Q: The target is a phage tail protein from Ralstonia: MTTFYRDADIPAMLADFGVPVAFDGITDQKGIVDYVDSVTLKENGIAGVVNKAITVQLQTSAFPSLVANNAIQKRIVVDGVTYTVRDRLQQTDGAMTHLLCTN

The starting minibinder is: QSELEKYMKELLEYLKKSGNSFEQLVYYYLRRKIKKKDKKSYKQIYRLLRWALKRADPEDIELIYFLKKIIYLLRKALQ

Backbone model:
């Protein structure tokens, strides 16, 4: 099994299956959301459990703060709900940025 | 729906290990829906897999066969 893969398929996937995202003053983008039951966050070396976190994948080139790797602690609106960006999760390339967000 | 769950698990394992950004995007779209197993989630998976089948490399016979198998099983589960 080889792949769904072509770079041209990313915008189509976002358009057909993504939810509206507003971030960085950009309001015309979509992202792929995963709703997480709970996550452990570490702040200042102390771990805590946060319920109802999300992850969202966004096209990196669409957002200056993602290109600059300066998204943590910024506010993001995902499908009409405001969250704070907590972490940038590991990605295998730079085309997509994967964010962990809480509210 | 043991057979459907088997193929869904295989699909998720493949996508999770992929280094490809598109396949990682698909993994995160599907994984919660596969775990929920409700009718709405199965309809969303069905829609994505049909979309993916249209875009599959026609020479990738193994992928095409695999997608058609899951789509068939989903159609039966949604009846």
């Amino acid at each position: 099994m080889t792949t769904f893969y072509r770079d041209a398929d990313i915008p189509a996937m976002l358009a057909d299956f993504g939810v509206p995202v507003a971030f960085d003053g950009i309001t015309d983008q979509k992202g792929i959301v995963d709703y997480v039951d709970s996550v452990t966050l570490k702040e200042n070396g102390i771990a805590g459990v946060v319920n109802k976190a999300i992850t969202v994948q966004l096209q990196t080139s669409a957002f200056p703060s993602l290109v600059a790797n300066n998204a943590i602690q910024k506010r993001i609106v995902v499908d009409g709900v405001t969250y704070t960006v907590r972490d940038r999760l590991q990605q295998t390339d730079g085309a997509m940025t994967h964010l962990l967000c809480t509210n | 729906q043991s057979e459907l769950e088997k193929y869904m698990k295989e699909l998720l394992e493949y996508l999770k290990k992929s280094g490809n950004s598109f396949e990682q995007l698909v993994y995160y779209y599907l994984r919660r829906k596969i775990k929920k197993k409700d009718k709405k989630s199965y309809k969303q998976i069905y829609r994505l897999l049909r979309w993916a089948l249209k875009r599959a490399d026609p020479e990738d016979i193994e992928l095409i066969y695999f997608l058609k198998k899951i789509i068939y099983l989903l159609r039966k589960a949604l009846q």

A: The structures and binding effects discussed here all come from prediction, not measurement.

Q: The binder's Leu48 rests against target Met13 and Phe17. Before I order L48A, does it hurt binding?

A: Yes, predicted binding suffers, and no reliable binding pose emerges. Alanine is probably too short to reach those hydrophobic side chains. The starting sequence remains the working design.

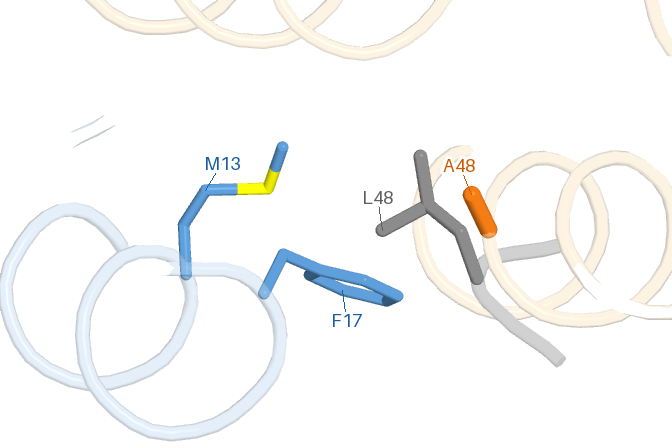
L48A is shown with the old side chain in gray, the new one in orange, and target Met13 and Phe17 in blue. Dashes in these pictures mark polar contacts in a single prediction; the text goes by what most predictions agree on, which may be fewer bonds.

Q: Asn20, in a binder loop, touches target Tyr5. Which binds more strongly, N20S or the working design?

A: The working design is predicted to, so Asn20 stays. The variant cannot be placed with confidence, which leaves the cause unclear.

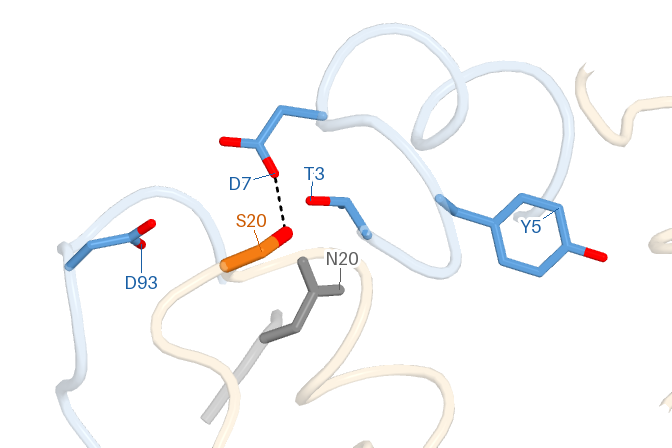
N20S is shown with target Thr3, Tyr5, Asp7 and Asp93.

Q: Arg32, on the binder's second helix, lies against target Tyr35. In short, what is the expected effect of R32L?

A: It is expected to diminish binding and is dropped. The pose becomes uncertain; perhaps this spot suits a long side chain with a polar tip better than a purely hydrophobic one.

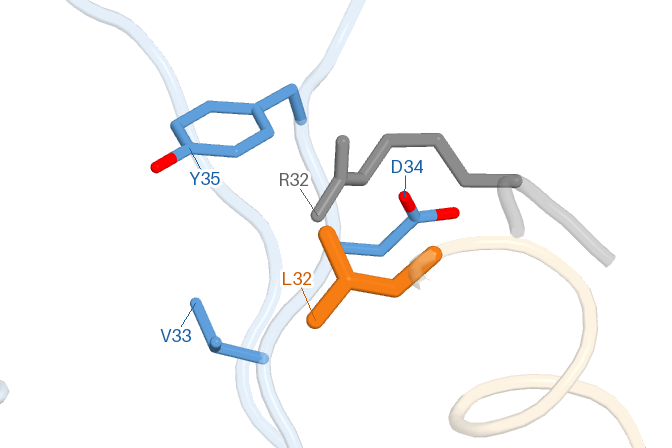
R32L is shown with target Val33, Asp34 and Tyr35.

Q: Arg55, on the binder's third helix, forms a salt bridge with target Asp9. Does R55Y retain, exceed or fall short of the working design's binding?

A: It falls far short in the prediction, so Arg55 stays. No dependable pose is found, plausibly because tyrosine has no positive charge to pair with the aspartate.

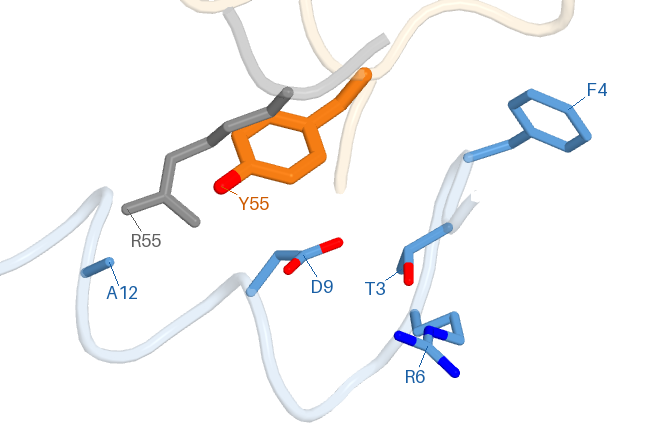
R55Y is shown with target Arg6, Asp9 and Ala12.

Q: Tyr28, on the binder's second helix, leans on target His98. If we introduce Y28H, should we expect improvement?

A: Yes, improvement is expected, and this becomes the working design. His28 keeps the His98 contact and adds a hydrogen bond to target Asp34, probably because the smaller ring positions a donor near that carboxylate. Target Tyr35 also loses its contact with binder Arg32, but gains packing and hydrogen bonds from binder Arg31.

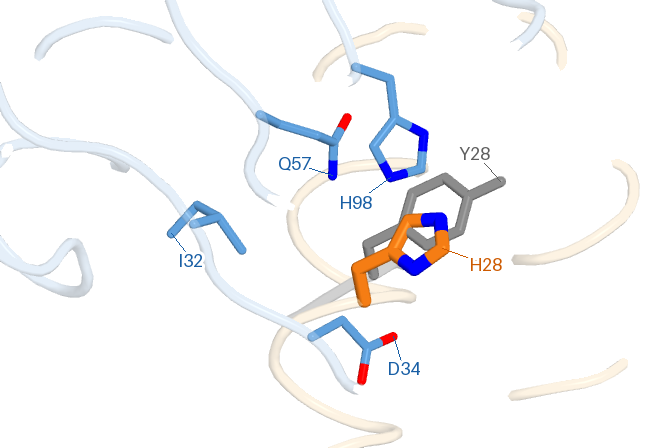
Y28H is shown with target Ile32, Asp34, Gln57 and His98.

Q: On the same helix, Phe22 sits among target Tyr5, Asp9, Ile10 and Met13. If F22M is the only difference, does binding stay the same?

A: No, it is predicted to increase, and F22M joins Y28H in the working design. Met22 touches the same residues, while binder Asn20 loses contact with target Tyr5. A flexible chain may fit this site more comfortably than a rigid ring.

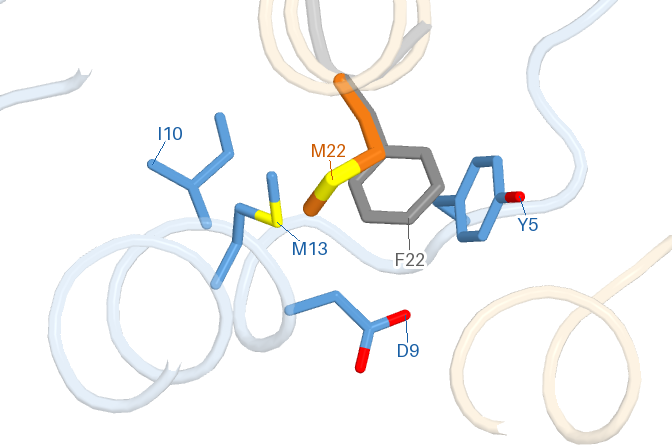
F22M is shown with target Tyr5, Asp9, Ile10 and Met13.

Q: The binder's loop residue Asp57 only grazes target Phe4. Before D57Y goes on the order sheet, does it harm binding?

A: No, it is predicted to be essentially neutral, and is not adopted. Tyr57 meets target Thr3 and Arg6, hydrogen bonding to the latter, so added contacts need not mean a better design.

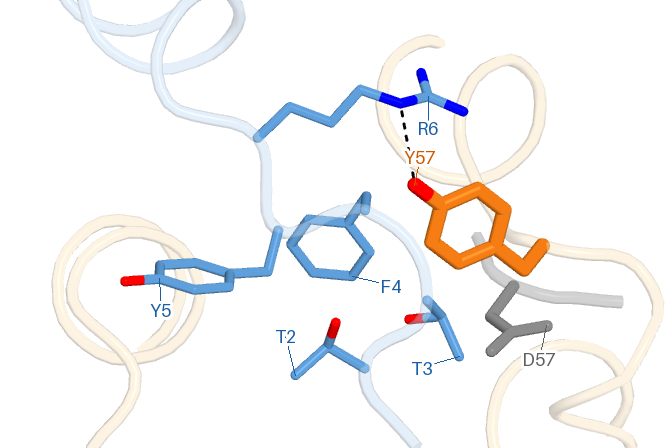
D57Y is shown with target Thr3, Phe4 and Arg6.

Q: Binder Leu48 contacts target Met13 and Phe17, while binder Ala56 brushes target Phe4 and binder Leu63 packs against it. How does L48W/A56W/L63V rank against the working design?

A: The working design is predicted to bind far more strongly and is kept. Trp48 adds target Ile32 and a backbone hydrogen bond with Tyr5, Trp56 meets target Thr3 and Phe4, and Val63 meets target Met1 and Phe4. However, binder Met22, Leu25 and Arg32 lose target Asp9, Ile10 and Val33, respectively. The added bulk may displace the second helix, though no single mutation can be blamed.

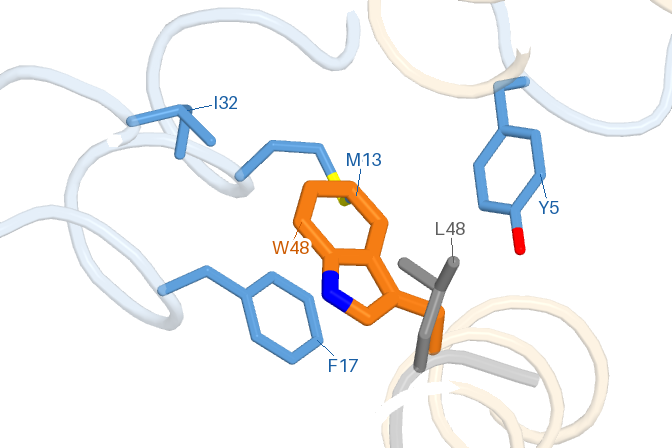
L48W is shown with target Tyr5, Met13, Phe17 and Ile32, with the old binder overlaid on the new pose.

Q: Binder Arg31 pairs with target Asp34 and hydrogen bonds to the backbone of Tyr35, a residue binder Lys35 also touches. Leu48 lies on target Met13 and Phe17. Briefly, what should R31S/K35R/L48M do?

A: It is expected to weaken binding and is set aside. Arg35 and Met48 keep their predecessors' partners, and binder Arg32 gains a hydrogen bond to the target's Val33 backbone, but Ser31 hardly reaches Asp34. The lost salt bridge is a plausible cause, though this round does not isolate it.

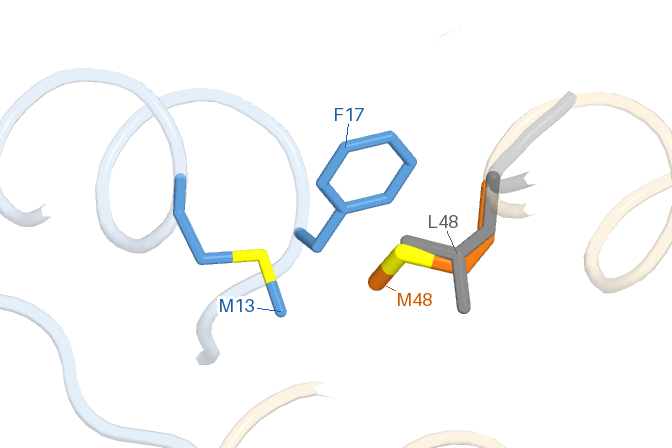
L48M is shown with target Met13 and Phe17.

Q: Gly19, in a binder loop, skims target Thr92 and Asp93. Does G19Q match, exceed or fall short of the working design?

A: It roughly matches it in predicted binding and is not carried forward. Gln19 makes a backbone hydrogen bond with Thr92, and binder Tyr14, Glu23 and Leu25 pick up target Met1, Thr3 and Leu14, respectively, without evident benefit.

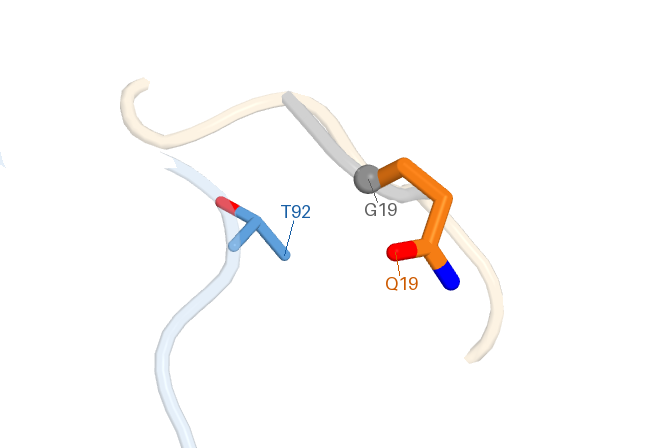
G19Q is shown with target Thr92.

Q: Binder Leu25 nestles among target Ile10, Met13, Ile32, Gln57 and Met96. Binder Arg31 holds target Asp34 and Tyr35, and binder Asp57 grazes target Phe4. Should we expect L25Y/R31K/D57F to improve things?

A: No, expect a steep decline; the working design stands. The variant has no trustworthy pose. Tyrosine may crowd the leucine's site, but its effect cannot be separated from the other mutations.

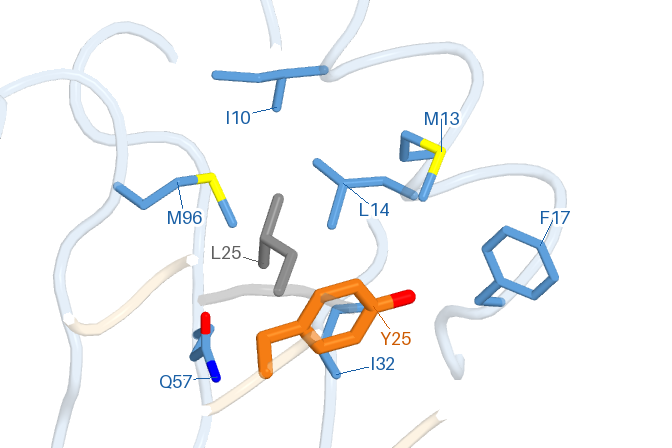
L25Y is shown with target Ile10, Met13, Ile32, Gln57 and Met96.

Q: Binder His28 hydrogen bonds to target Asp34 and rests on His98. With H28T alone, is binding unchanged?

A: No, predicted binding drops sharply, so His28 stays. The binder's placement becomes uncertain. Threonine is probably too short to span both partners, and its branched side chain is less suited to a helix.

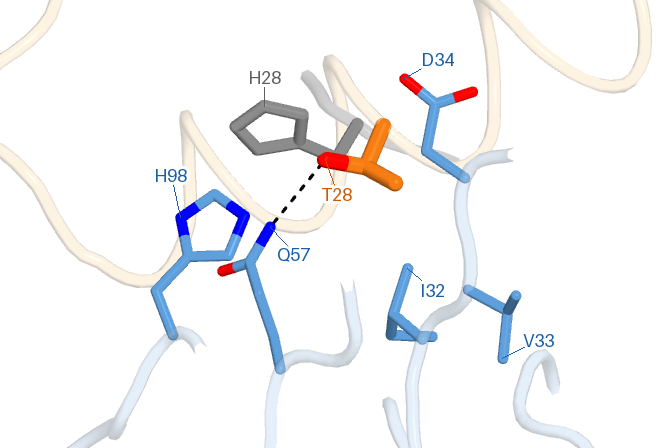
H28T is shown with target Ile32, Asp34, Gln57 and His98.

Q: The binder's loop residue Ala56 makes only glancing contact with target Phe4. If I order A56L, am I giving up any binding?

A: No, the predicted effect is about neutral, and the working design is unchanged. Leu56 packs against Phe4, and binder Tyr29 gains target Met13, but this extra packing seems to count for little.

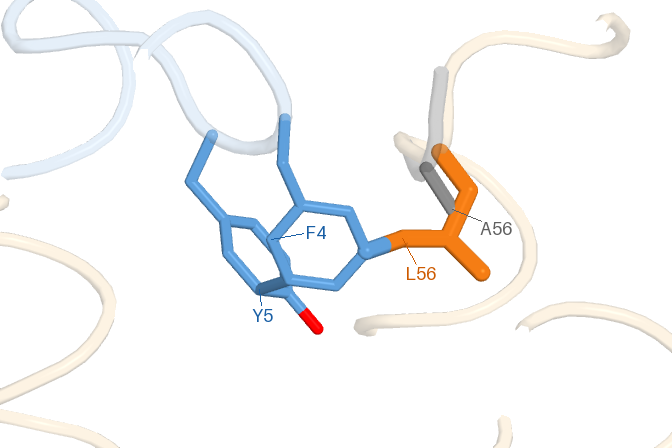
A56L is shown with target Phe4 and Tyr5.

Q: L25F replaces the binder leucine enclosed by target Ile10, Met13, Ile32, Gln57 and Met96. Which is stronger, the variant or the working design?

A: The working design, by a wide predicted margin, so Leu25 stays. The variant finds no convincing pose. The site probably lacks room for an aromatic ring, which also fits the round containing L25Y.

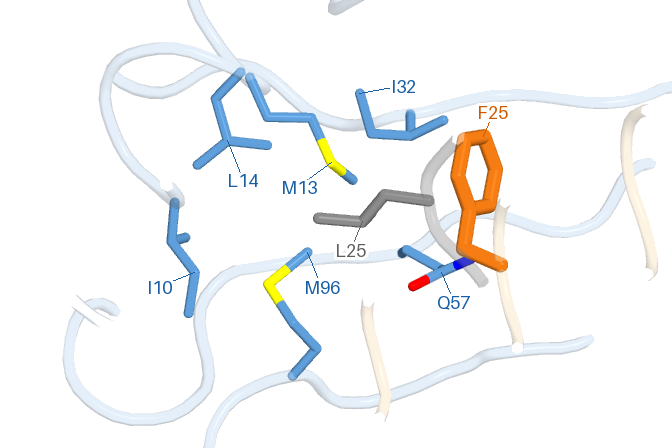
L25F is shown with target Ile10, Met13, Leu14, Ile32, Gln57 and Met96.

Q: With binder Leu25 in that site, Lys35 against target Tyr35, and Asp57 just reaching target Phe4, what is the expected effect of L25M/K35E/D57F?

A: Binding is expected to diminish, and none is kept. Met25 keeps the leucine's partners and adds target Leu14, Phe57 meets target Arg6, and Glu35 has no lasting contact. Binder Tyr14 and Arg55 gain contacts, but Tyr29 and Arg32 let go of the target strand from Ile32 to Asp34. Loosening there may outweigh the gains, though the responsible mutation is unclear.

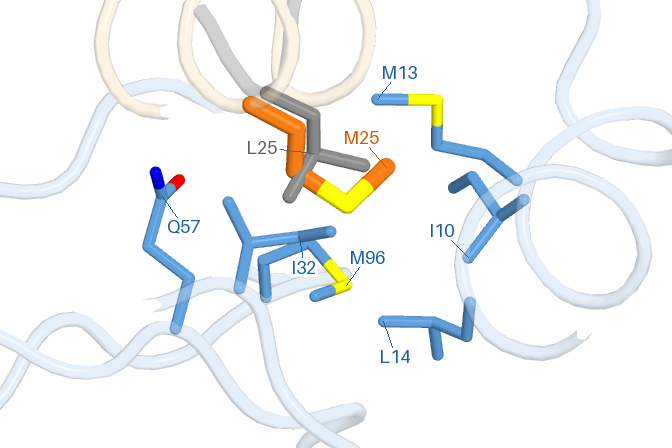
L25M is shown with target Ile10, Met13, Leu14, Ile32, Gln57 and Met96.

Q: L48N changes the binder leucine lying on target Met13 and Phe17. Does it retain, exceed or fall short of current binding?

A: It is predicted to fall short, so Leu48 remains. Asn48 keeps only Phe17. Binder Tyr29 picks up Met13, but binder Arg32 and Lys35 lose their packing along target Val33 to Tyr35. Together with L48A, this suggests the position needs a hydrophobic side chain of about leucine's size.

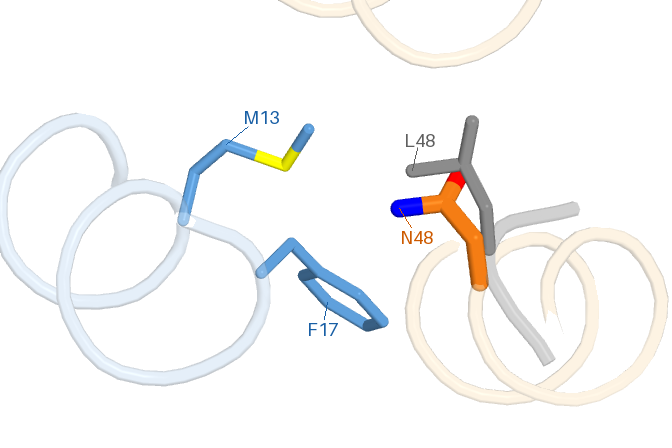
L48N is shown with target Met13 and Phe17.

Q: Binder Ala56 scarcely meets target Phe4. If we introduce A56S, should the binder improve?

A: No, expect no meaningful change, and the working design stays as it is. Ser56 touches Phe4 just as lightly, suggesting a fairly tolerant position.

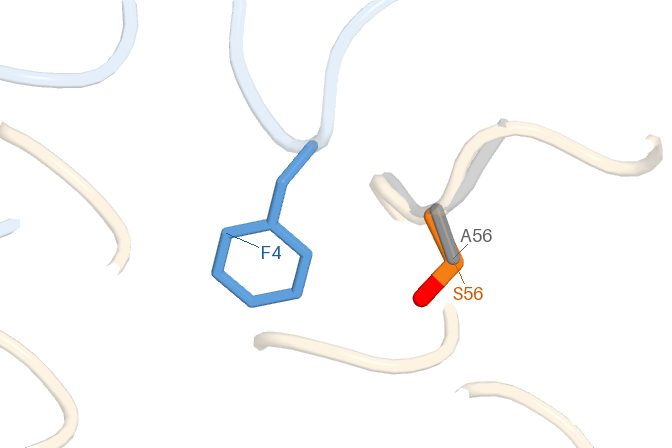
A56S is shown with target Phe4.

Q: Binder Gly19 lightly touches target Thr92 and Asp93, as binder Ala52 does target Tyr5 and binder Ala56 does target Phe4. If G19D/A52G/A56I is the only difference, does binding remain the same?

A: No, it is predicted to increase, and all three enter the working design. Asp19 packs against Thr92 and makes a backbone hydrogen bond with it, Gly52 has no persistent contact, and Ile56 brushes Phe4 and Tyr5. Binder Glu23 and Tyr29 gain target Thr3 and Met13, respectively. The loop may sit better against Thr92, but G19Q makes a similar hydrogen bond without benefit, and no single mutation can take the credit.

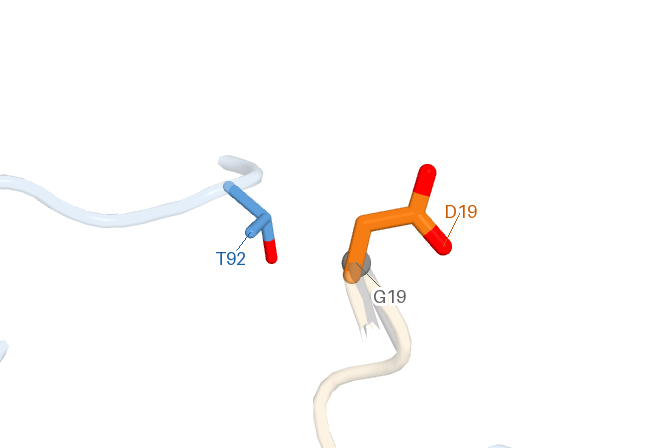
G19D is shown with target Thr92.

Q: Ala77, on the binder's fourth helix, has no stable contact with the target. Before I order A77K, does it hurt binding?

A: No, it is essentially neutral in the prediction and is not adopted. Lys77 does not engage the target either, which probably explains the result.

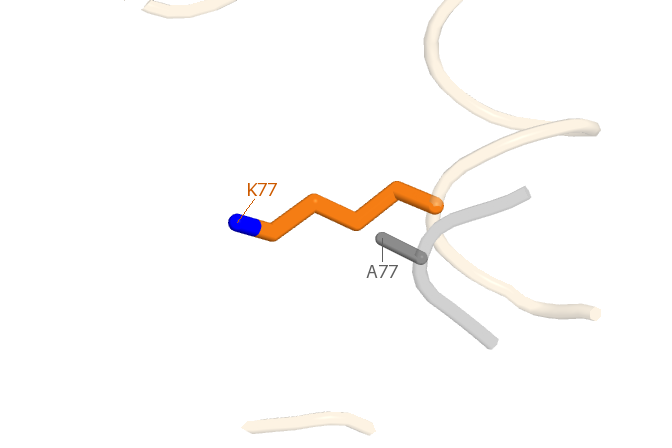
A77K is shown with no target residue near enough to draw.

Q: Which design is best overall?

A: The one carrying G19D/F22M/Y28H/A52G/A56I, which has a confidently modelled interface and is predicted to bind far better than the start: QSELEKYMKELLEYLKKSDNSMEQLVYHYLRRKIKKKDKKSYKQIYRLLRWGLKRIDPEDIELIYFLKKIIYLLRKALQ

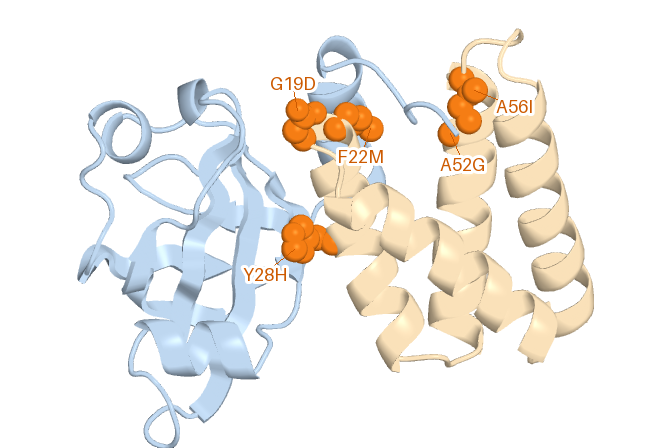
The whole final complex is shown with the target in pale blue, the binder in pale orange and the side chains that differ from the start as orange spheres.

Q: What does this target want from a binder?

A: The predictions favor a closely fitted hydrophobic center over target Ile10, Met13, Phe17 and Ile32. On the binder, that means methionine over phenylalanine at 22 and leucine at 25 and 48, with Tyr29 and Trp51 packing alongside, though those two are never varied.

Around that center they favor well-placed polar groups: binder His28 and Arg31 facing target Asp34, and binder Arg55 facing target Asp9. The evidence for Arg31, as for Asp19, Gly52 and Ile56, comes only from combined mutations. Binder Asn20 and Arg32 also fare better than their replacements.

They disfavor an aromatic ring at binder position 25, a small or polar residue at 48, threonine at 28, and trading the charge at 55 for tyrosine. Extra contacts from single loop mutations at 19, 56 or 57 bring little predicted gain, so preserving the central fit and its polar partners comes first.